The target is a BolA family transcriptional regulator from Candidatus Woesearchaeota.

Target sequence: MMELFEKIKTKIESTLCDSFVEVRNERSQHVGHSAGGAHVGIKVIYEGFKDKTIVEQHQMIYRILKDEMKTEIHSLQIETKVN

Starting nanobody, numbered sequentially along the chain: EVQLVESGGGLVQAGGSLRLSCAASGRTFSNYQMGWFRQAPGKERTFVARIIFDDDFTYYADSVKGRFTISRDNAKNTVYLQMNSLKPEDTAIYYCAAVEITGSFDDIEYWGQGTQVTVSS

This is the structural model for those sequences.
């Protein structure tokens, strides 16, 4: 779990230079979801989001984490800010 | 508001194939993550497959990897589930699901009414 979170933070920060990244565990209370993989929340503050739509900003994060989404991440909640 | 309508369910022999479709109406389809869930009799609804943007961002439950393929056609506002090598344990009601790309797949925003798939041995 902590190794995964450090991996996520490092991948985003190394791709998005001068970004600020927080990674947290997200627990879902939704009945009917099967367990498996991590539930991850990510906050990214990055000047490069300027002039991008919120969908484009989220797409940038999903592209960085494409491999982790296949096996290690069950769900991902993303918050993006320009700041 | 988004409405989701599934089709393509039916009765099929084990080893056979079916293709499910989910037509979406309303808002811009490309801004949504799409997926399929299923519910077997007496069991909880479980994840089957999801597609975020395109074929490069497709994800599957372990039980269906290599047999099922999710795809989408944004021009037709339709998501598909190609189901090959079907097994009796695939018998379930299959539900189409949608959530905005900015949302979480843990908190599905829209559900279809479901389509029955029955796999006989």
């Amino acid at each position: 779990m902590m190794e995964l979170f450090e991996k996520i933070k490092t991948k985003i920060e190394s791709t998005l230079c001068d970004s600020f990244v927080e990674v947290r565990n997200e627990r879902s209370q939704h009945v009917g979801h099967s367990a498996g993989g991590a539930h991850v929340g990510i906050k990214v503050i990055y000047e490069g989001f300027k002039d991008k739509t919120i969908v484009e900003q989220h797409q940038m994060i999903y592209r960085i984490l494409k491999d982790e989404m296949k096996t290690e991440i069950h769900s991902l909640q993303i918050e993006t800010k320009v700041n | 508001e988004v409405q989701l309508v599934e089709s393509g369910g039916g009765l099929v022999q084990a080893g056979g194939s079916l293709r499910l479709s989910c037509a979406a109406s309303g808002r811009t389809f490309s801004n949504y993550q799409m997926g399929w869930f299923r519910q077997a009799p007496g069991k909880e609804r479980t994840f089957v497959a999801r597609i975020i943007f395109d074929d490069d961002f497709t994800y599957y439950a372990d039980s269906v990897k290599g047999r099922f393929t999710i795809s989408r056609d944004n021009a037709k506002n339709t998501v598909y589930l190609q189901m090959n090598s079907l097994k009796p344990e695939d018998t379930a009601i299959y539900y189409c699901a949608a959530v905005e790309i900015t949302g979480s797949f843990d908190d599905i925003e829209y559900w279809g009414q479901g389509t029955q798939v029955t796999v006989s041995s």

All structures and outcomes here are computed predictions, untested by experiment.

Q: The binder's N31 (CDR1) grazes target V55, I52 (CDR2) rests on target Y62, and G103 (CDR3) skims target Y62, L76 and Q77. What does N31D/I52L/G103K do?

A: Predicted affinity rises, and this variant becomes the working design. The swapped residues add no contacts, but binder F53 now reaches target R63, I101 reaches Y62 and T102 reaches V55, while F57 leaves Y62. The gain may come from the loops settling differently.

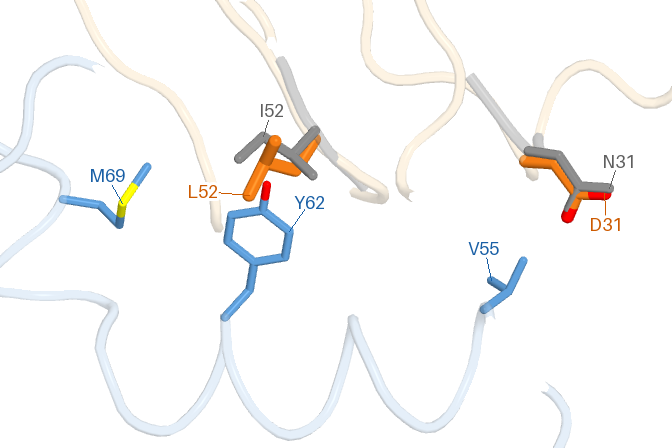
I52L and N31D beside target V55, Y62 and M69, with old side chains gray, new ones orange and target residues blue. Dashes in these pictures mark polar contacts in a single prediction; the description keeps to bonds found in a majority of the models.

Q: Binder R50 (CDR2) now only brushes target Y62, M69 and H74, while T102 (CDR3) nestles against I54, V55 and H58. How does R50W/T102Y fare?

A: It brings a large predicted loss, with no reliable binding arrangement. Either bulky ring could crowd the interface. The working design stays.

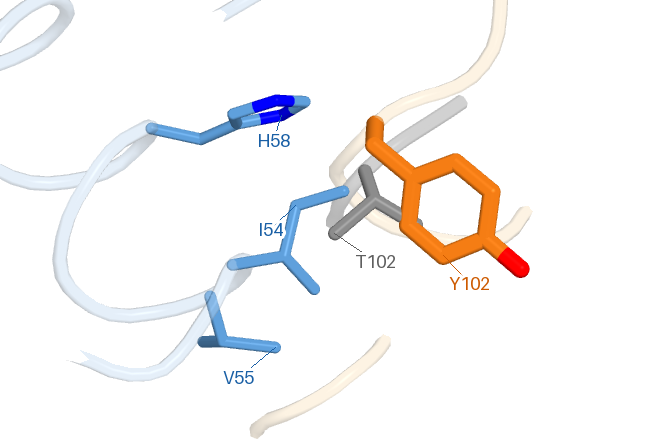
T102Y with target I54, V55 and H58.

Q: What about R50W/L52D/Y59N, all in CDR2? Besides R50's light contacts, L52 lies on target Y62, and Y59 on target M69 and K70.

A: Predicted affinity falls sharply, and the nanobody cannot be placed with confidence. Aspartate and asparagine probably stand in poorly for larger, nonpolar surfaces, though the tryptophan could also be responsible.

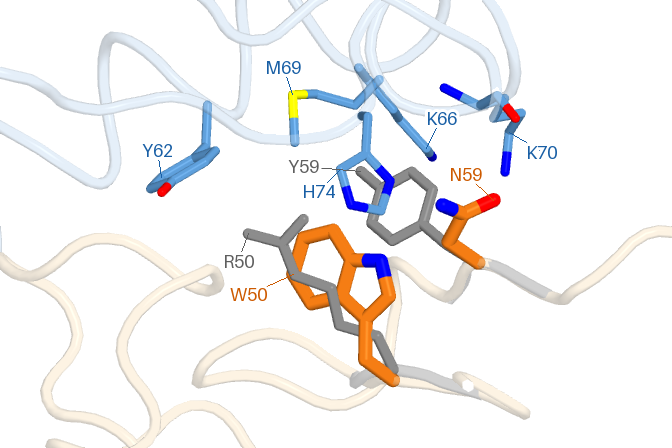
R50W and Y59N overlaid on the earlier design's pose, near target Y62, K66, M69, K70 and H74.

Q: Binder T58 (CDR2) grazes target K70, and in CDR3, K103 grazes Y62 and D107 grazes H30. What comes of T58K/K103P/D107G?

A: A large predicted loss follows, leaving the binding geometry uncertain. Such faint contacts explain little, but proline and glycine may disturb the shape of CDR3.

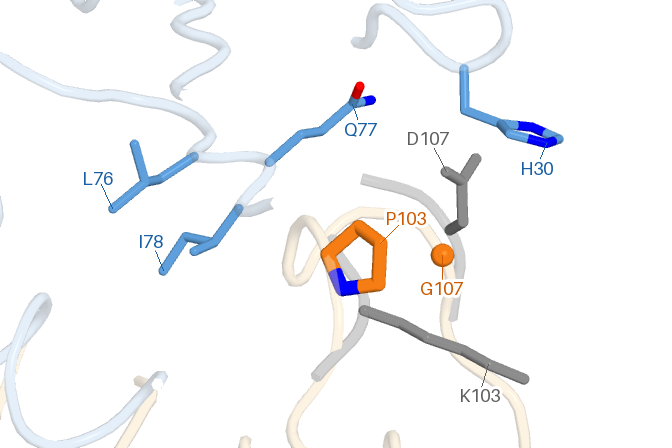
K103P and D107G with target H30, L76, Q77 and I78.

Q: Binder D31 skims target V55, and F57 (CDR2) leans on target R63 and K66. What happens with D31N/F57L?

A: The result is a large predicted gain and a new working design. The restored N31 sits against V55, and L57 keeps only K66. Binder R50 gains hydrogen bonds to the target backbone at M69 and I73, and Y59 gains one at G37 while letting go of M69. A neutral residue may suit V55 better, or the smaller leucine may let CDR2 settle.

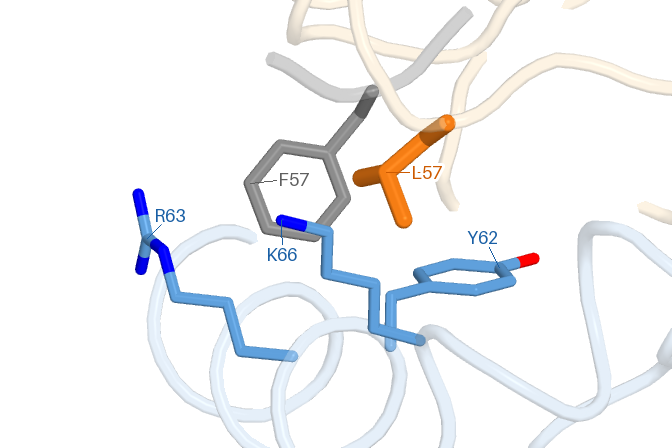
F57L with target Y62, R63 and K66.

Q: Binder D56 (CDR2) forms a salt bridge with target K66. In CDR3, V99 has no lasting target contact and F105 brushes H74 and S75. How does D56E/V99G/F105P do?

A: Predicted affinity drops steeply, and no dependable complex emerges. Glutamate keeps the charge, so the likelier trouble is glycine and proline replacing side chains that may support CDR3.

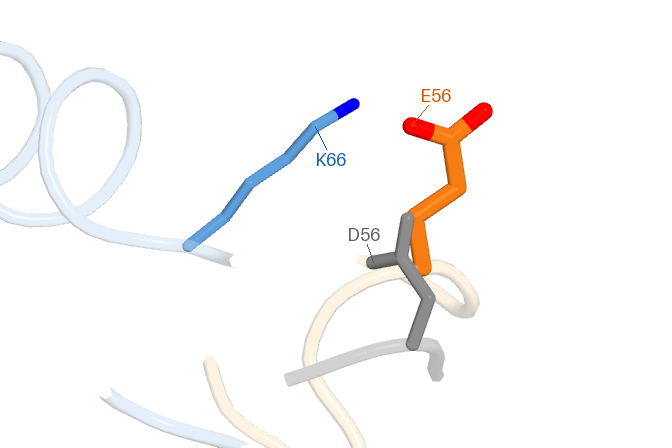
D56E with target K66.

Q: Binder R50 hydrogen-bonds to the target backbone at M69, I73 and H74. F53 (CDR2) covers target Q59, Y62 and R63, and T58 skims M69 and K70. What does R50S/F53K/T58Y do?

A: The predicted loss is large, with no trustworthy placement. Serine is probably too short for arginine's hydrogen bonds, and lysine would put a positive charge beside target R63.

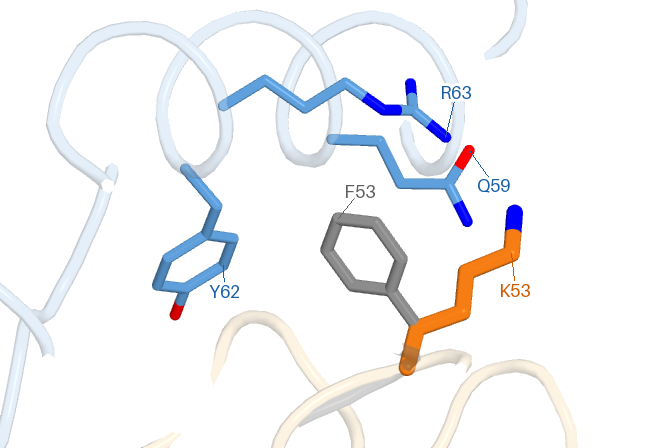
F53K overlaid on the earlier design's pose, with target Q59, Y62 and R63.

Q: Binder N31 touches target V55, R50 holds the target backbone, and I101 (CDR3) spans target V55 and Y62. What is the effect of N31Q/R50M/I101T?

A: Predicted affinity falls a long way, and the complex is poorly defined. Methionine is long but cannot donate arginine's hydrogen bonds, and threonine offers less nonpolar surface than isoleucine. Both may contribute.

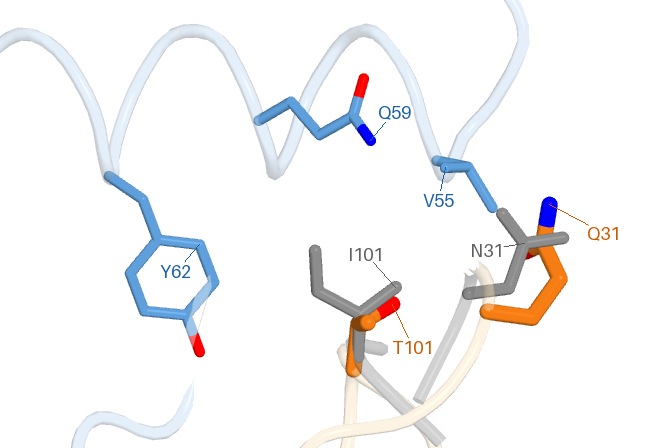
I101T and N31Q overlaid on the earlier design's pose, with target V55, Q59 and Y62.

Q: How about R50W/L57D/T102Q? It replaces the backbone-bonding R50, the L57 beside target K66, and the T102 against target I54, V55 and H58.

A: This is a large predicted loss, without a credible binding mode. Aspartate could in principle pair with K66, but that evidently cannot carry a variant that loses the arginine and lengthens residue 102.

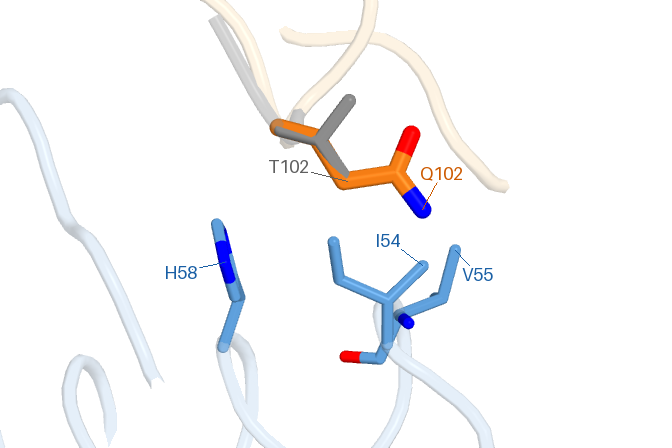
T102Q overlaid on the earlier design's pose, with target I54, V55 and H58.

Q: Binder Q33 (CDR1) grazes target Y62, R50 bonds to the target backbone, and S104 (CDR3) rests on target Q77. What does Q33N/R50Q/S104N do?

A: Despite keeping every site polar, it gives a large predicted loss and an uncertain fit. Glutamine can donate hydrogen bonds, but may lack the reach and charge that let arginine engage backbone carbonyls.

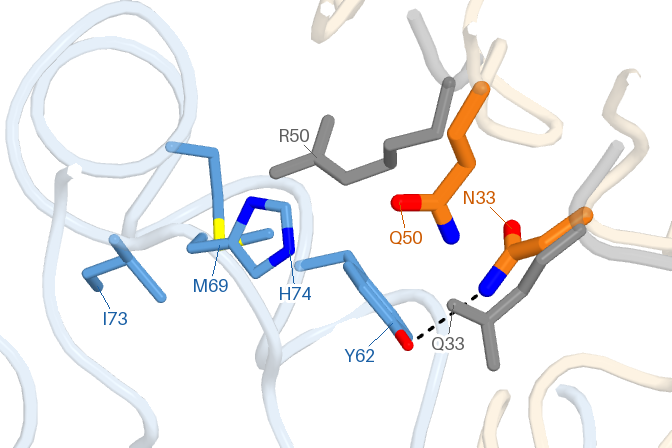
R50Q and Q33N with target Y62, M69, I73 and H74.

Q: With binder N31 on target V55, I101 on V55 and Y62, and S104 on Q77, what follows from N31D/I101F/S104R?

A: Predicted affinity falls heavily, and the nanobody finds no convincing position. D31 was part of an earlier working design, so suspicion falls more on the enlarged CDR3 side chains, which may not fit.

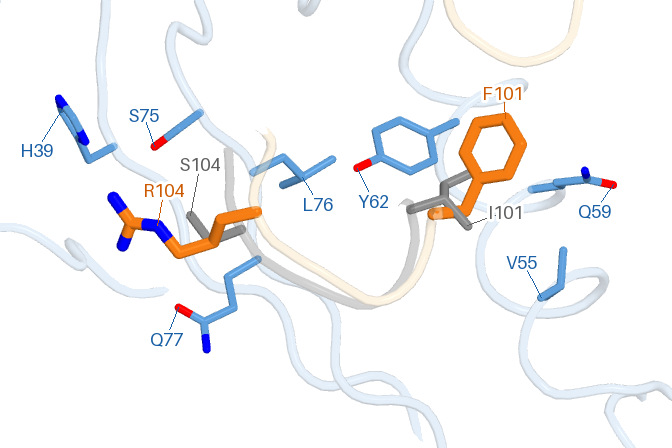
I101F and S104R with target H39, V55, Q59, Y62, S75, L76 and Q77.

Q: Binder L57 contacts target K66, and K103 brushes target Y62 and L76. What happens when L57F/K103G restores both starting residues?

A: There is a large predicted loss, though the complex still forms. F57 touches R63 and K66, and G103 brushes the same residues as the lysine. Binder Y59 regains target M69 but loses its hydrogen bond to G37, and R50 loses its bonds to M69 and I73. That weakened backbone grip may explain the drop, and either swap could cause it.

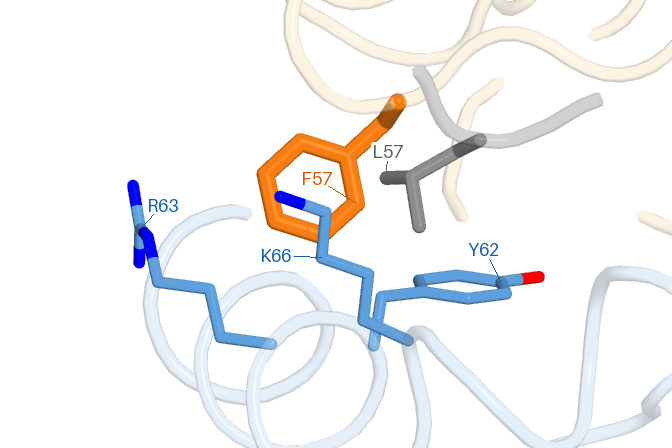
L57F with target Y62, R63 and K66.

Q: Binder D106 (CDR3) lies against target H39 and hydrogen-bonds to H39 and S75, while L57 meets target K66. How does L57E/D106R fare?

A: Predicted affinity plunges, and no reliable placement remains. Reversing the charge at 106 probably breaks its hydrogen bonds, and glutamate may be a poor substitute for leucine's nonpolar contact.

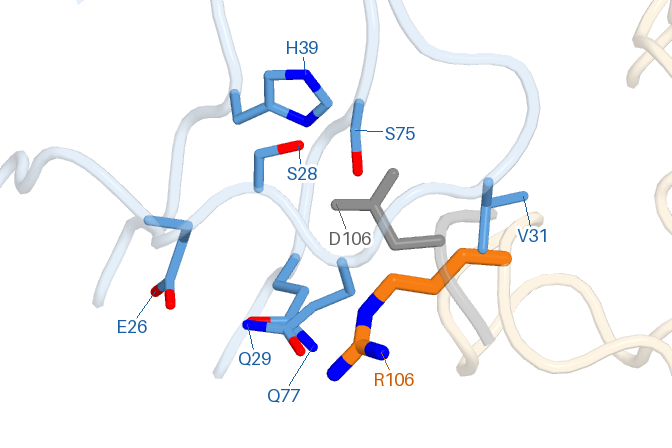
D106R with target E26, S28, Q29, V31, H39, S75 and Q77.

Q: Binder Q33 grazes target Y62, L52 rests on it, and L57 touches target K66. What does Q33M/L52I/L57F do?

A: It yields a predicted gain and becomes the working design. M33 and I52 contact Y62 much as their predecessors did, but F57 now spreads across Y62, R63, K66 and M69. The backbone of binder D55 gains a hydrogen bond to target K70, while contacts loosen between N31 and V55, F53 and R63, and I101 and Y62. Phenylalanine has now featured in both a loss and a gain, so its value probably depends on its company, here M33, I52 and K103.

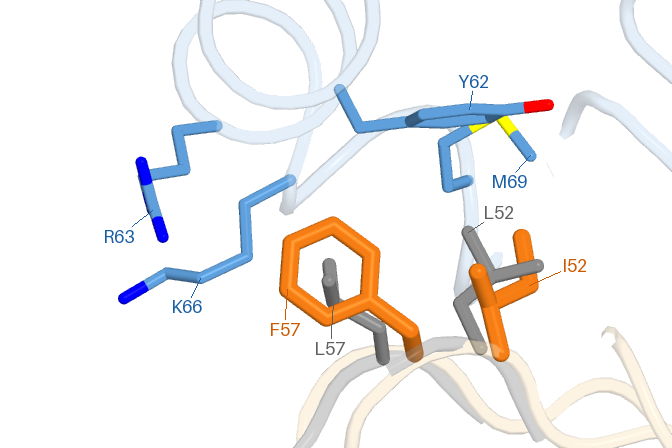
L57F and L52I with target Y62, R63, K66 and M69.

Q: Binder N31 skims target V55, F53 covers Q59 and Y62, and D106 bonds to H39 and S75. What comes of N31G/F53Y/D106R?

A: Predicted affinity falls, so the working design stays. G31 loses touch with the target, Y53 keeps the phenylalanine's contacts, and binder F57 slips off target R63. R106 forms a salt bridge with target E26, hydrogen-bonds with R27 and H30, and lies against H39, but the bonds to H39 and S75 are gone. Arginine can evidently fit here, yet its new contacts do not appear to repay what the variant gives up.

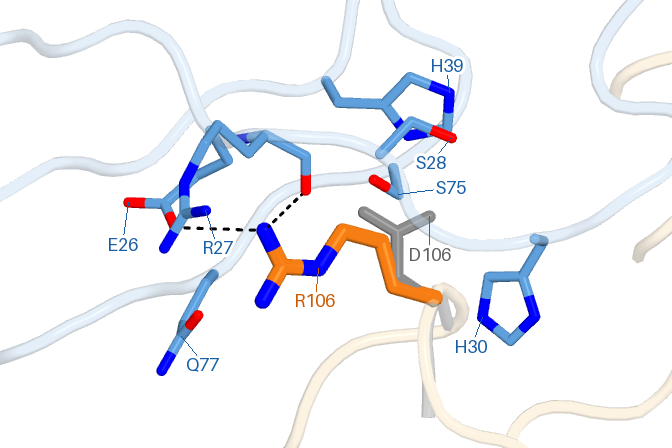
D106R with target E26, R27, S28, H30, H39, S75 and Q77.

Q: Binder M33 brushes target Y62, I101 sits on V55, and T102 meets I54, V55 and H58. What does M33V/I101N/T102D do?

A: The predicted loss is large, and the binding geometry becomes uncertain. An amide and a negative charge are probably ill suited to the nonpolar I54 and V55.

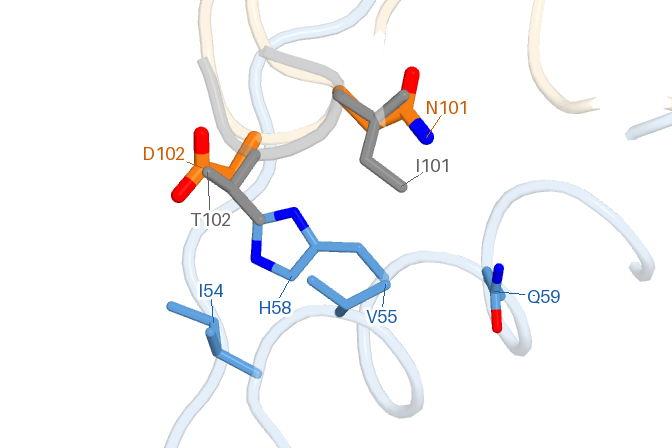
T102D and I101N overlaid on the earlier design's pose, with target I54, V55, H58 and Q59.

The best design overall is the one made by Q33M/L52I/L57F, a large predicted gain over the start with a confidently modelled interface. After the reversions, it differs from the start only by Q33M/G103K. Neither residue makes much direct contact, so their effect is probably indirect.

Final sequence: EVQLVESGGGLVQAGGSLRLSCAASGRTFSNYMMGWFRQAPGKERTFVARIIFDDDFTYYADSVKGRFTISRDNAKNTVYLQMNSLKPEDTAIYYCAAVEITKSFDDIEYWGQGTQVTVSS

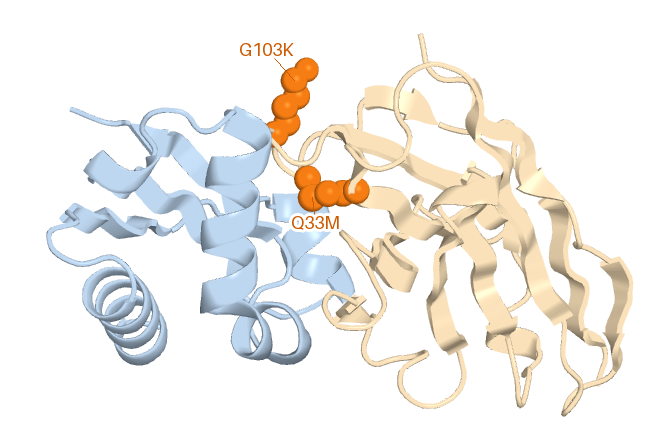
The final complex, with the target pale blue, the binder pale orange and side chains that differ from the start as orange spheres.

What the predictions favor for this target is nonpolar cover along its helical face, held in place by hydrogen bonds. Binder I52, F53 and F57 surround target Y62, with F53 extending to Q59 and F57 to R63, K66 and M69. Leucine also serves at 52 or 57 in some combinations. Target I54, V55 and H58 appear to suit an aliphatic residue at binder position 101 and a compact, uncharged threonine at 102.

The predictions also favor R50 for bonding to the target backbone at M69, I73 and H74, Y59 for G37, and D106 for H39 and S75. Binder D56 beside target K66, S104 on Q77 and framework F47 on A35 and H74 round out the interface, and M33 and K103 are worth keeping.

They disfavor replacing R50, putting charges at 52, 53 or 57, making 101 polar, enlarging 101, 102 or 104, and adding proline or glycine to CDR3. Every swap came with others, so these are patterns across variants rather than isolated effects.